Reading an antibody interface with a Bacillaceae group-specific protein

The starting design is an antibody Fv that sits against strands and loops of a group-specific protein from Bacillaceae, using both its heavy and light chains. Every structure and binding outcome here is computed, and none has been checked by experiment.

Target sequence: MTQRYFLAAKKRLPIGIFGRKETKRVERDKAFLGSELDFAAIVVREIKKTEIPSHLRNPFCVSITPEGGQFKNGCETNLKCLQLLFNYIQDMKDELFTLEFYTAWYGEENNPVSNYSELNFKDLVSPLQLILADREYVLLTKKDW

Starting design: VH: QVQLQESGPGLVKPSETLSLTCTVSGFPVSKSKWHWVRQAPGKGLEWLGVIMPDGDTEYNTPFTSRLTISVDTSKNQFSLKLSSVTAADTAVYYCARNLDSGLAHWGQGTLVTVSS VL: EIVLTQSPDFQSVTPKEKVTITCRASQSVDMFLHWYQQKPDQSPKLLIKHGNFLESGIPSRFSGSGSGTDFTLTINSLEAEDAATYYCQQSNELPLTFGQGTKLEIK

Predicted structure:
Amino acid sequence: MTQRYFLAAKKRLPIGIFGRKETKRVERDKAFLGSELDFAAIVVREIKKTEIPSHLRNPFCVSITPEGGQFKNGCETNLKCLQLLFNYIQDMKDELFTLEFYTAWYGEENNPVSNYSELNFKDLVSPLQLILADREYVLLTKKDW
Amino acid sequence: QVQLQESGPGLVKPSETLSLTCTVSGFPVSKSKWHWVRQAPGKGLEWLGVIMPDGDTEYNTPFTSRLTISVDTSKNQFSLKLSSVTAADTAVYYCARNLDSGLAHWGQGTLVTVSS
Amino acid sequence: EIVLTQSPDFQSVTPKEKVTITCRASQSVDMFLHWYQQKPDQSPKLLIKHGNFLESGIPSRFSGSGSGTDFTLTINSLEAEDAATYYCQQSNELPLTFGQGTKLEIK
């Protein structure tokens, strides 16, 4: 069962694979083409309008998939994936007034939100804050009041 | 659980200062945003102002010259002072806390009557 | 200042019916609109935040929809205890403003 992560914004969000390092090829038959940490990445894809969770109201929605790790505390690959997500969001914060961040298990995306919170972009100071519970929705915003 | 309770005189003479206190239990007054909202009898809700954790205040435009909101961290309270009151200031006054942009916690409200 | 106009001002309704209340903003409030229920002699109670998120402990017969300028509160099978005045409120900008209220009564 796959846990899905979504971001939605009023401006188009960058897509692609972020953080994967090239594996050097060695001339032997060794299986070590790169470390697990080098492989770990986030993959950001546009999603079909019919697949956008009903809780997300902003027009530009992407799915974010951690590869080689998870968006959870723990091992180095997980922490790399969280750091990559954090950097992705921080690189966009000057362009965005709001950003919707949501997770659900596949097939449960439209089930009722279990946790809702709001967080100012200036208060997002640690990748660990991006660890969401099942069907948790976070509104990131620049509102100071 | 967070609880808010307004206290203060229920009767204030015209031209005097209306002074109310909101006592907060279950959360530090210094770590949230605190609002005052009022409701004249039979009328709708009117936002008065907010005080932020850093002590900054924002007041609704008609009240900028008359309204002061302050915090007393030692008593875990915040207060409202509205100067130069008239009969138009007769209302139920509520303190409230916003958690996620909505006002999720409210006091019970206290009626303040402005009368000679 | 953002003006919120609710419709209707008053409605007398039969239990079990579906009730719809609208709130129109004078300019976009994005998703920053909230709904409150106020019963006589009580403080307002937050029902719905950000247009469509049901506050914890609120019955599922309440729902909200909308973004921008047009928002709707729906009660899908009115109960007697739902007789109250309902307010929308925007938090997109200061000053915070409320709609004029919609009073629901039970026939």

Residues are numbered sequentially along each chain, not by an antibody scheme. Heavy-chain K33 and M52 and light-chain L94 gather around the target's last residue, W145. Heavy-chain D100 and S101 hydrogen-bond to target E118, and S101 also reaches target K143. Light-chain M31 and F32 lie against target L139, light-chain K49, H50 and F53 meet target Y116, and light-chain D30 forms a salt bridge with target K10. Each mutant is compared with the parent sequence, meaning the best design up to that point.

Problem: How would you describe the impact of light-chain H50->G on binding?

Solution: Positive, most likely. In CDR-L2, the histidine leans on target Y116 and hydrogen-bonds to it. Glycine gives up both interactions but keeps the backbone hydrogen bond to target R57. Elsewhere, light-chain F32 reaches target E118 and heavy-chain N98 meets target W145, while heavy-chain K33 loses its bond to target D144. Removing the ring may let the surfaces settle together. This mutant becomes the parent sequence.

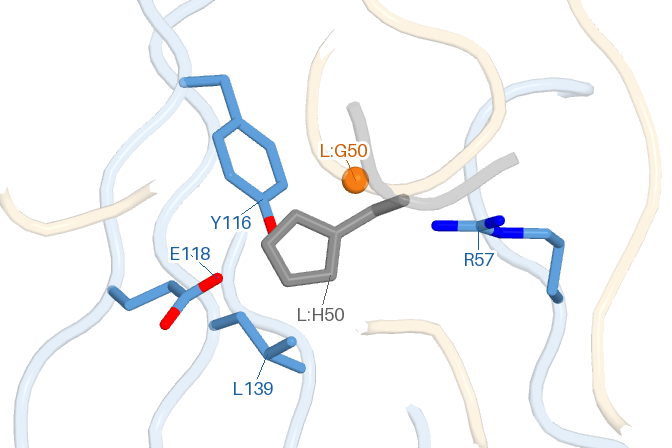
Light-chain H50->G, with the old side chain in gray, the new residue in orange, and target R57, Y116, E118 and L139 in blue. In every panel, a dashed line is a polar contact in that particular model; the discussion ignores those that don't recur across predictions.

Problem: Assess whether heavy-chain D100->Y damages binding to the target.

Solution: It doesn't; predicted binding is about the same. Aspartate and tyrosine both rest against target S117 and E118 from CDR-H3, suggesting that the negative charge is dispensable. The recently gained contacts of heavy-chain N98 and light-chain F32 drop away at no clear cost. The parent sequence stays.

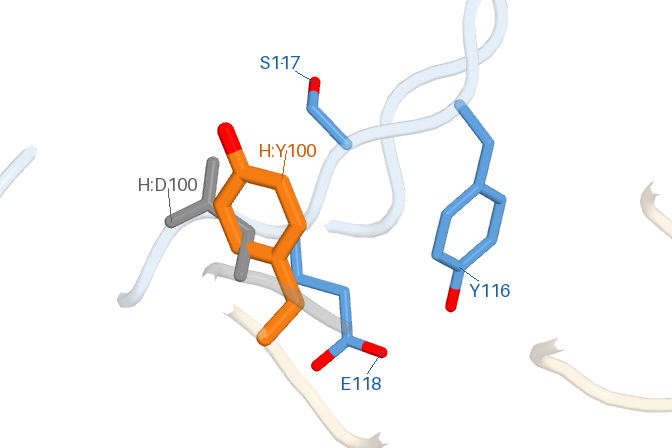
Heavy-chain D100->Y beside target Y116, S117 and E118.

Problem: Tell me whether light-chain N52->E + F53->Y affects how the antibody binds the target.

Solution: It seems to: predicted binding weakens. Glutamate turns a simple contact with target R57 into a salt bridge. Tyrosine keeps target V113 and Y116 and bonds to the backbone of target H55, but leaves target Y137. Heavy-chain M52 and N98 and light-chain S91 also lose their packing against target W145. The new polar bonds may not repay the lost packing, though neither swap can be blamed alone. Both are dropped.

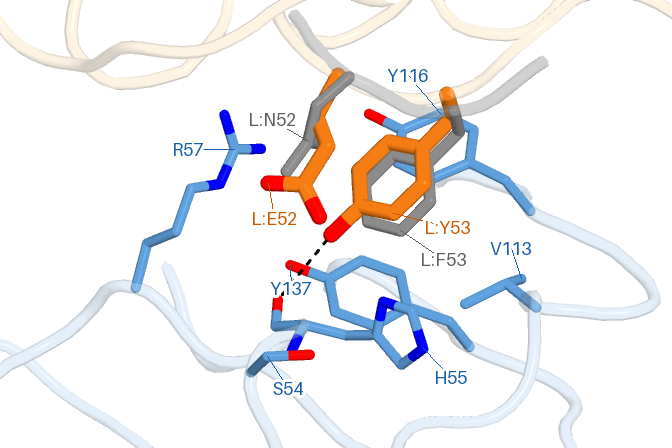
Light-chain N52->E + F53->Y among target H55, R57, V113, Y116 and Y137.

Problem: How would you describe the impact of heavy-chain E58->S + light-chain L96->I?

Solution: Positive, according to the prediction. Heavy-chain position 58, in CDR-H2, has no lasting contact with the target before or after. Light-chain position 96, in CDR-L3, touches target W145 either way. Heavy-chain H35 replaces N98 against that tryptophan, heavy-chain D100 bonds to the backbone of target E118, and light-chain D30 meets target T98. Isoleucine's different branching may suit the tryptophan's surroundings, but the swaps are not tested separately. Both enter the parent sequence.

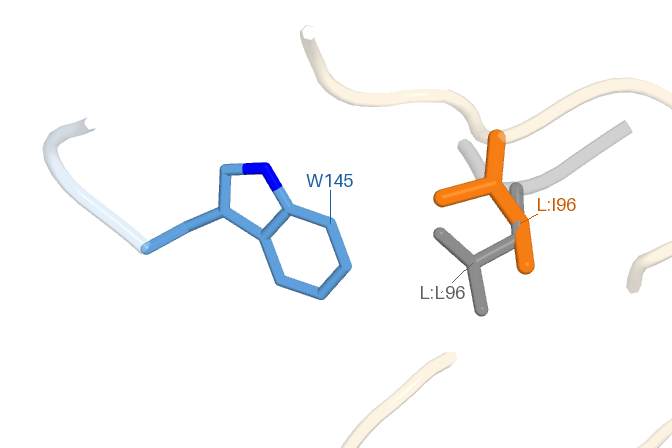
Light-chain L96->I next to target W145.

Problem: Assess whether light-chain L94->I damages binding.

Solution: It does; modelled binding suffers. This CDR-L3 leucine lies against target W145, and isoleucine fails to hold that contact. Heavy-chain H35 also loses the tryptophan, and light-chain S91 loses its backbone bond to target K143. Branching nearer the backbone probably puts the bulk in the wrong place here. Leucine stays.

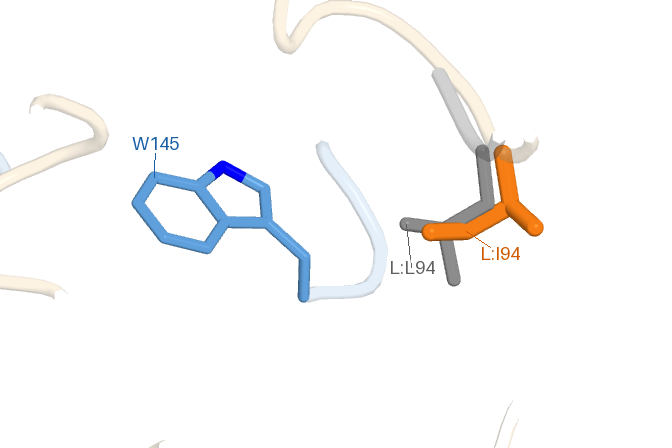
Light-chain L94->I next to target W145.

Problem: Tell me whether light-chain F32->Y + N52->F affects binding.

Solution: It seems to: predicted binding weakens sharply. In the parent sequence, F32 of CDR-L1 nestles among target F97, T98, E118, L139, T141 and K143, while light-chain N52 hydrogen-bonds to target R57. The mutant cannot be placed reliably on the target, so there are no new contacts to read. A hydroxyl in a crowded site, the loss of the asparagine's bond, or both could be responsible. Neither swap is kept.

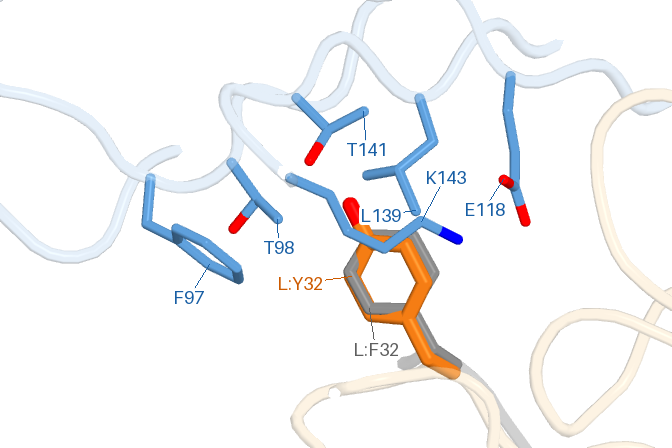
Light-chain F32->Y, laid onto the parent sequence's pose, among target F97, T98, E118, L139, T141 and K143.

Problem: What impact would you expect from heavy-chain N98->Y?

Solution: Negative, most likely. The CDR-H3 asparagine only grazes target W145, whereas tyrosine hydrogen-bonds to target E118 and K143, and light-chain S91 gains a bond to that lysine too. However, heavy-chain H35 leaves target W145, and light-chain D30 and F32 leave target T98 and F97, respectively. The larger ring may make its bonds by displacing useful packing. Asparagine stays.

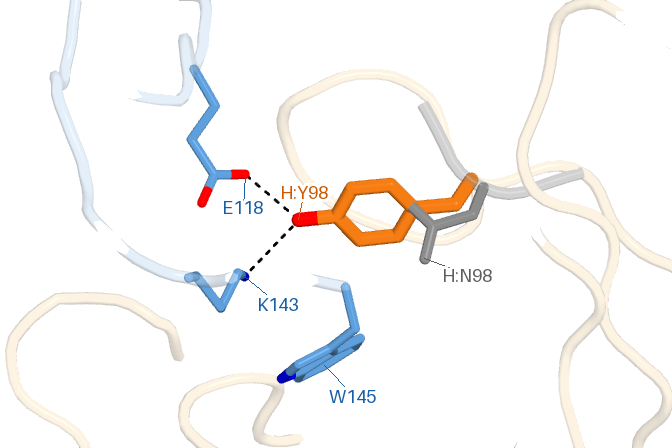
Heavy-chain N98->Y with target E118, K143 and W145.

Problem: Assess whether light-chain G50->H + N52->Q damages binding.

Solution: It does; predicted binding suffers badly. The restored histidine keeps the backbone bond to target R57 and adds a bond to target E118. Glutamine still touches R57 but now bonds to the backbone of target H55 instead. The same packing contacts vanish as in the previous mutant. Crowding by histidine would agree with the first mutant, although glutamine may share the blame. The parent sequence is unchanged.

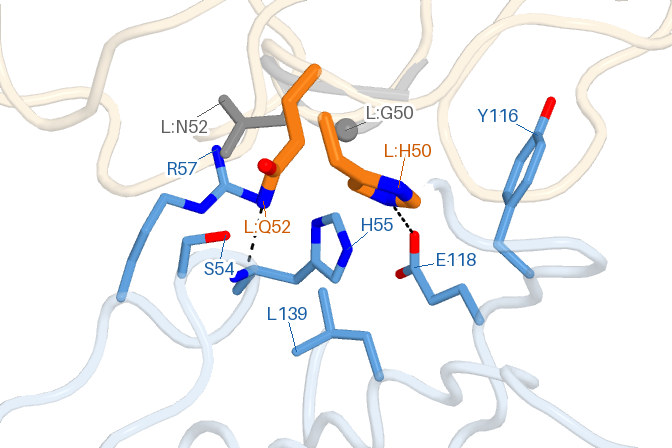
Light-chain G50->H + N52->Q near target H55, R57, Y116 and E118.

Problem: Tell me whether light-chain G50->Q affects binding.

Solution: It seems to: predicted binding falls steeply. Glycine bonds to target R57 through its backbone, and with glutamine no trustworthy arrangement of the complex emerges. Since histidine also fares worse than glycine, the likely lesson is that this spot has little room for a side chain. Glycine stays.

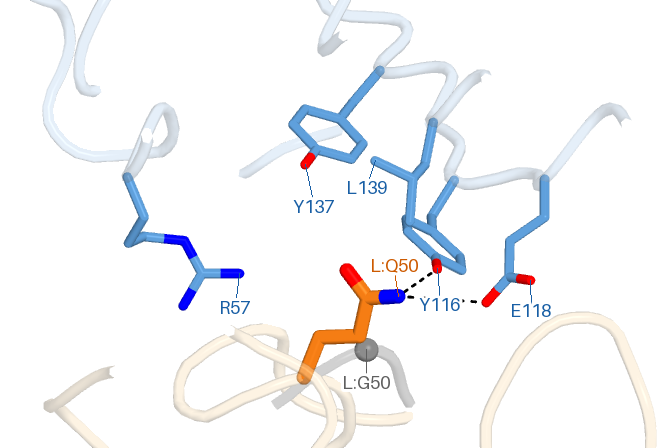
Light-chain G50->Q with target R57, Y116, E118, Y137 and L139.

Problem: How would you describe the impact of light-chain F53->L?

Solution: Strongly negative, most likely. Phenylalanine spans target H55, V113, Y116 and Y137, and leucine misses V113. Light-chain N52 trades its bond to target R57 for one to the backbone of target S54, heavy-chain D100 loses its bond to target E118, and light-chain F32 leaves target F97. This largely aromatic patch seems to prefer a broad, flat ring to a smaller hydrophobic group. The swap is dropped.

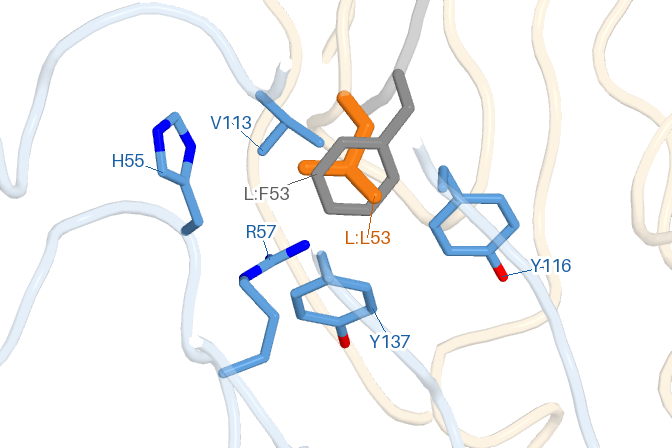
Light-chain F53->L facing target H55, V113, Y116 and Y137.

Problem: Assess whether heavy-chain D100->H + light-chain E93->Y damages binding.

Solution: It doesn't; computed binding is stable. Histidine reproduces aspartate's contacts with target S117 and E118, including the bond to the E118 backbone. Light-chain position 93, in CDR-L3, merely brushes target W145 with either residue. Light-chain F32 loses target F97, but both swapped positions appear tolerant. With no clear gain, the parent sequence stands.

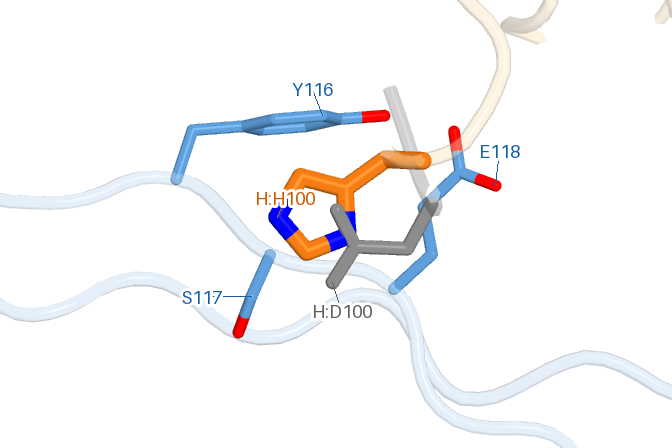
Heavy-chain D100->H beside target Y116, S117 and E118.

Problem: Tell me whether light-chain K49->V affects binding.

Solution: It seems to: modelled binding is far weaker. This framework lysine lies against target Y116. With valine, the antibody adopts a different pose, and the position meets target K10 and F97 instead. The short, branched side chain probably cannot replace lysine against the tyrosine ring. Lysine stays.

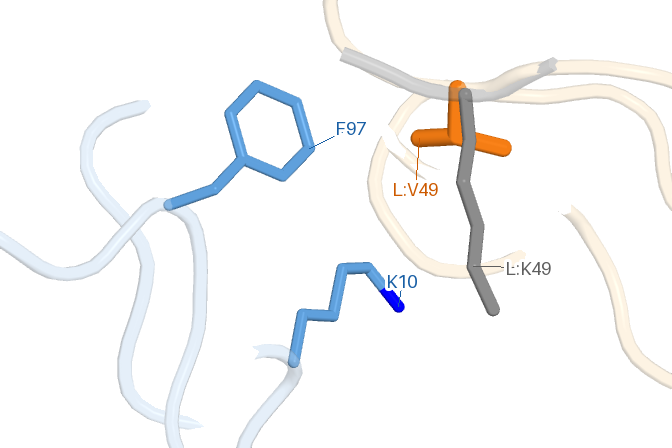
Light-chain K49->V near target K10 and F97, with the old binder laid onto the new pose.

Problem: How would you describe the impact of heavy-chain G102->A?

Solution: Strongly positive, most likely. Neither residue makes a lasting target contact from this CDR-H3 position, but neighbouring heavy-chain S101 now rests against target W145. Alanine allows fewer backbone shapes than glycine and may steady the loop, although the contacts alone do not explain so large a gain. This mutant becomes the parent sequence.

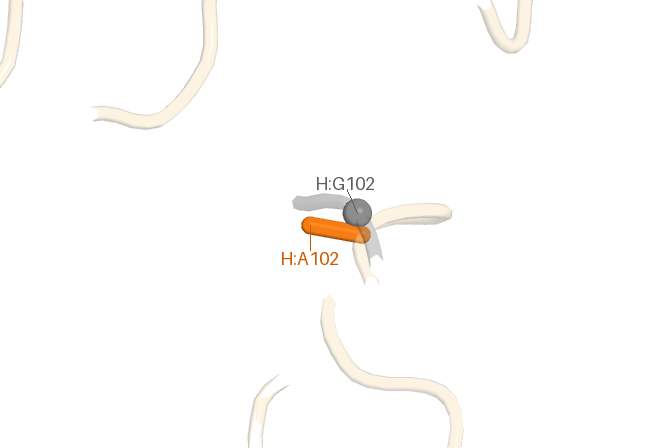
Heavy-chain G102->A, with no target residue close enough to be drawn.

Problem: Assess whether light-chain K49->M + E93->I damages binding.

Solution: It does; predicted binding suffers greatly. The pose changes, with methionine meeting target K10 and F97 in place of Y116, and isoleucine losing glutamate's faint contact with target W145. The resemblance to the valine mutant points toward position 49 and hints that lysine's charge matters as well as its length, though this pair cannot settle that. Neither swap is kept.

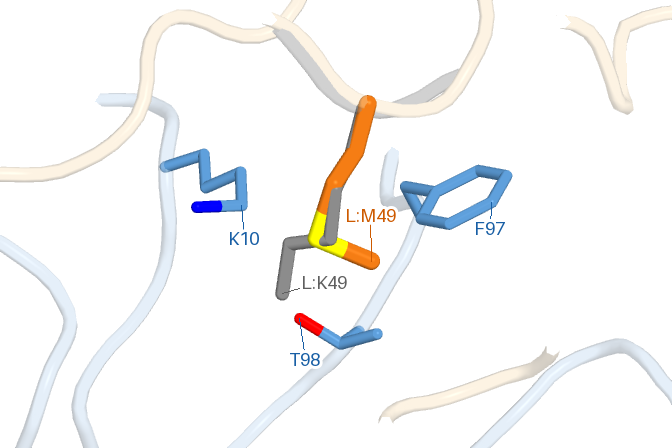
Light-chain K49->M near target K10, F97 and T98, with the old binder laid onto the new pose.

The best design of the series carries light-chain H50->G + L96->I and heavy-chain E58->S + G102->A. It is predicted to bind far better than the starting design, and its interface is modelled with confidence.

Final design: VH: QVQLQESGPGLVKPSETLSLTCTVSGFPVSKSKWHWVRQAPGKGLEWLGVIMPDGDTSYNTPFTSRLTISVDTSKNQFSLKLSSVTAADTAVYYCARNLDSALAHWGQGTLVTVSS VL: EIVLTQSPDFQSVTPKEKVTITCRASQSVDMFLHWYQQKPDQSPKLLIKGGNFLESGIPSRFSGSGSGTDFTLTINSLEAEDAATYYCQQSNELPITFGQGTKLEIK

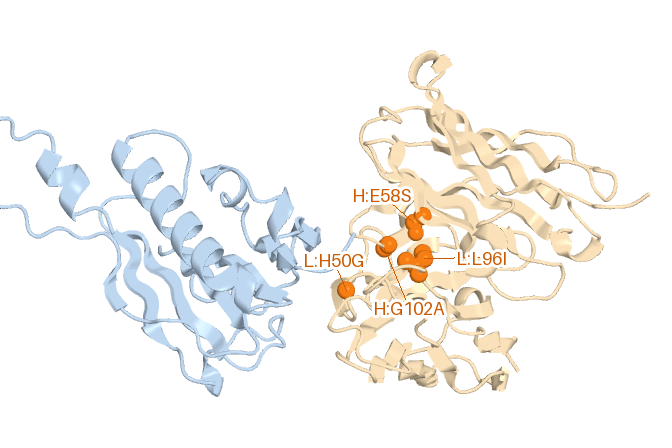
The whole final complex, with the target in pale blue, the binder in pale orange, and side chains that differ from the start as orange spheres.

What, then, does this target want from a binder? The predictions favor a snug enclosure for target W145, lined by heavy-chain K33, H35, M52 and S101 and light-chain S91, L94 and I96. Shape appears to count here, with leucine preferred to isoleucine at light-chain 94. In the heavy-chain CDR-H3, they favor alanine over glycine at 102 and asparagine over tyrosine at 98, while S101 supplies hydrogen bonds to target E118 and K143. Heavy-chain 100 accepts quite different side chains.

Along the target's strands, they favor phenylalanine at light-chain 53, lysine at 49 against target Y116, and glycine at 50 beside target R57. The best design also keeps light-chain F32 over target L139 and light-chain N52 bonded to target R57, though these are varied only in paired swaps. The predictions argue against adding bulk at light-chain 50, removing the ring at 53, putting a hydrophobic residue at 49, or gaining polar bonds at the expense of existing packing.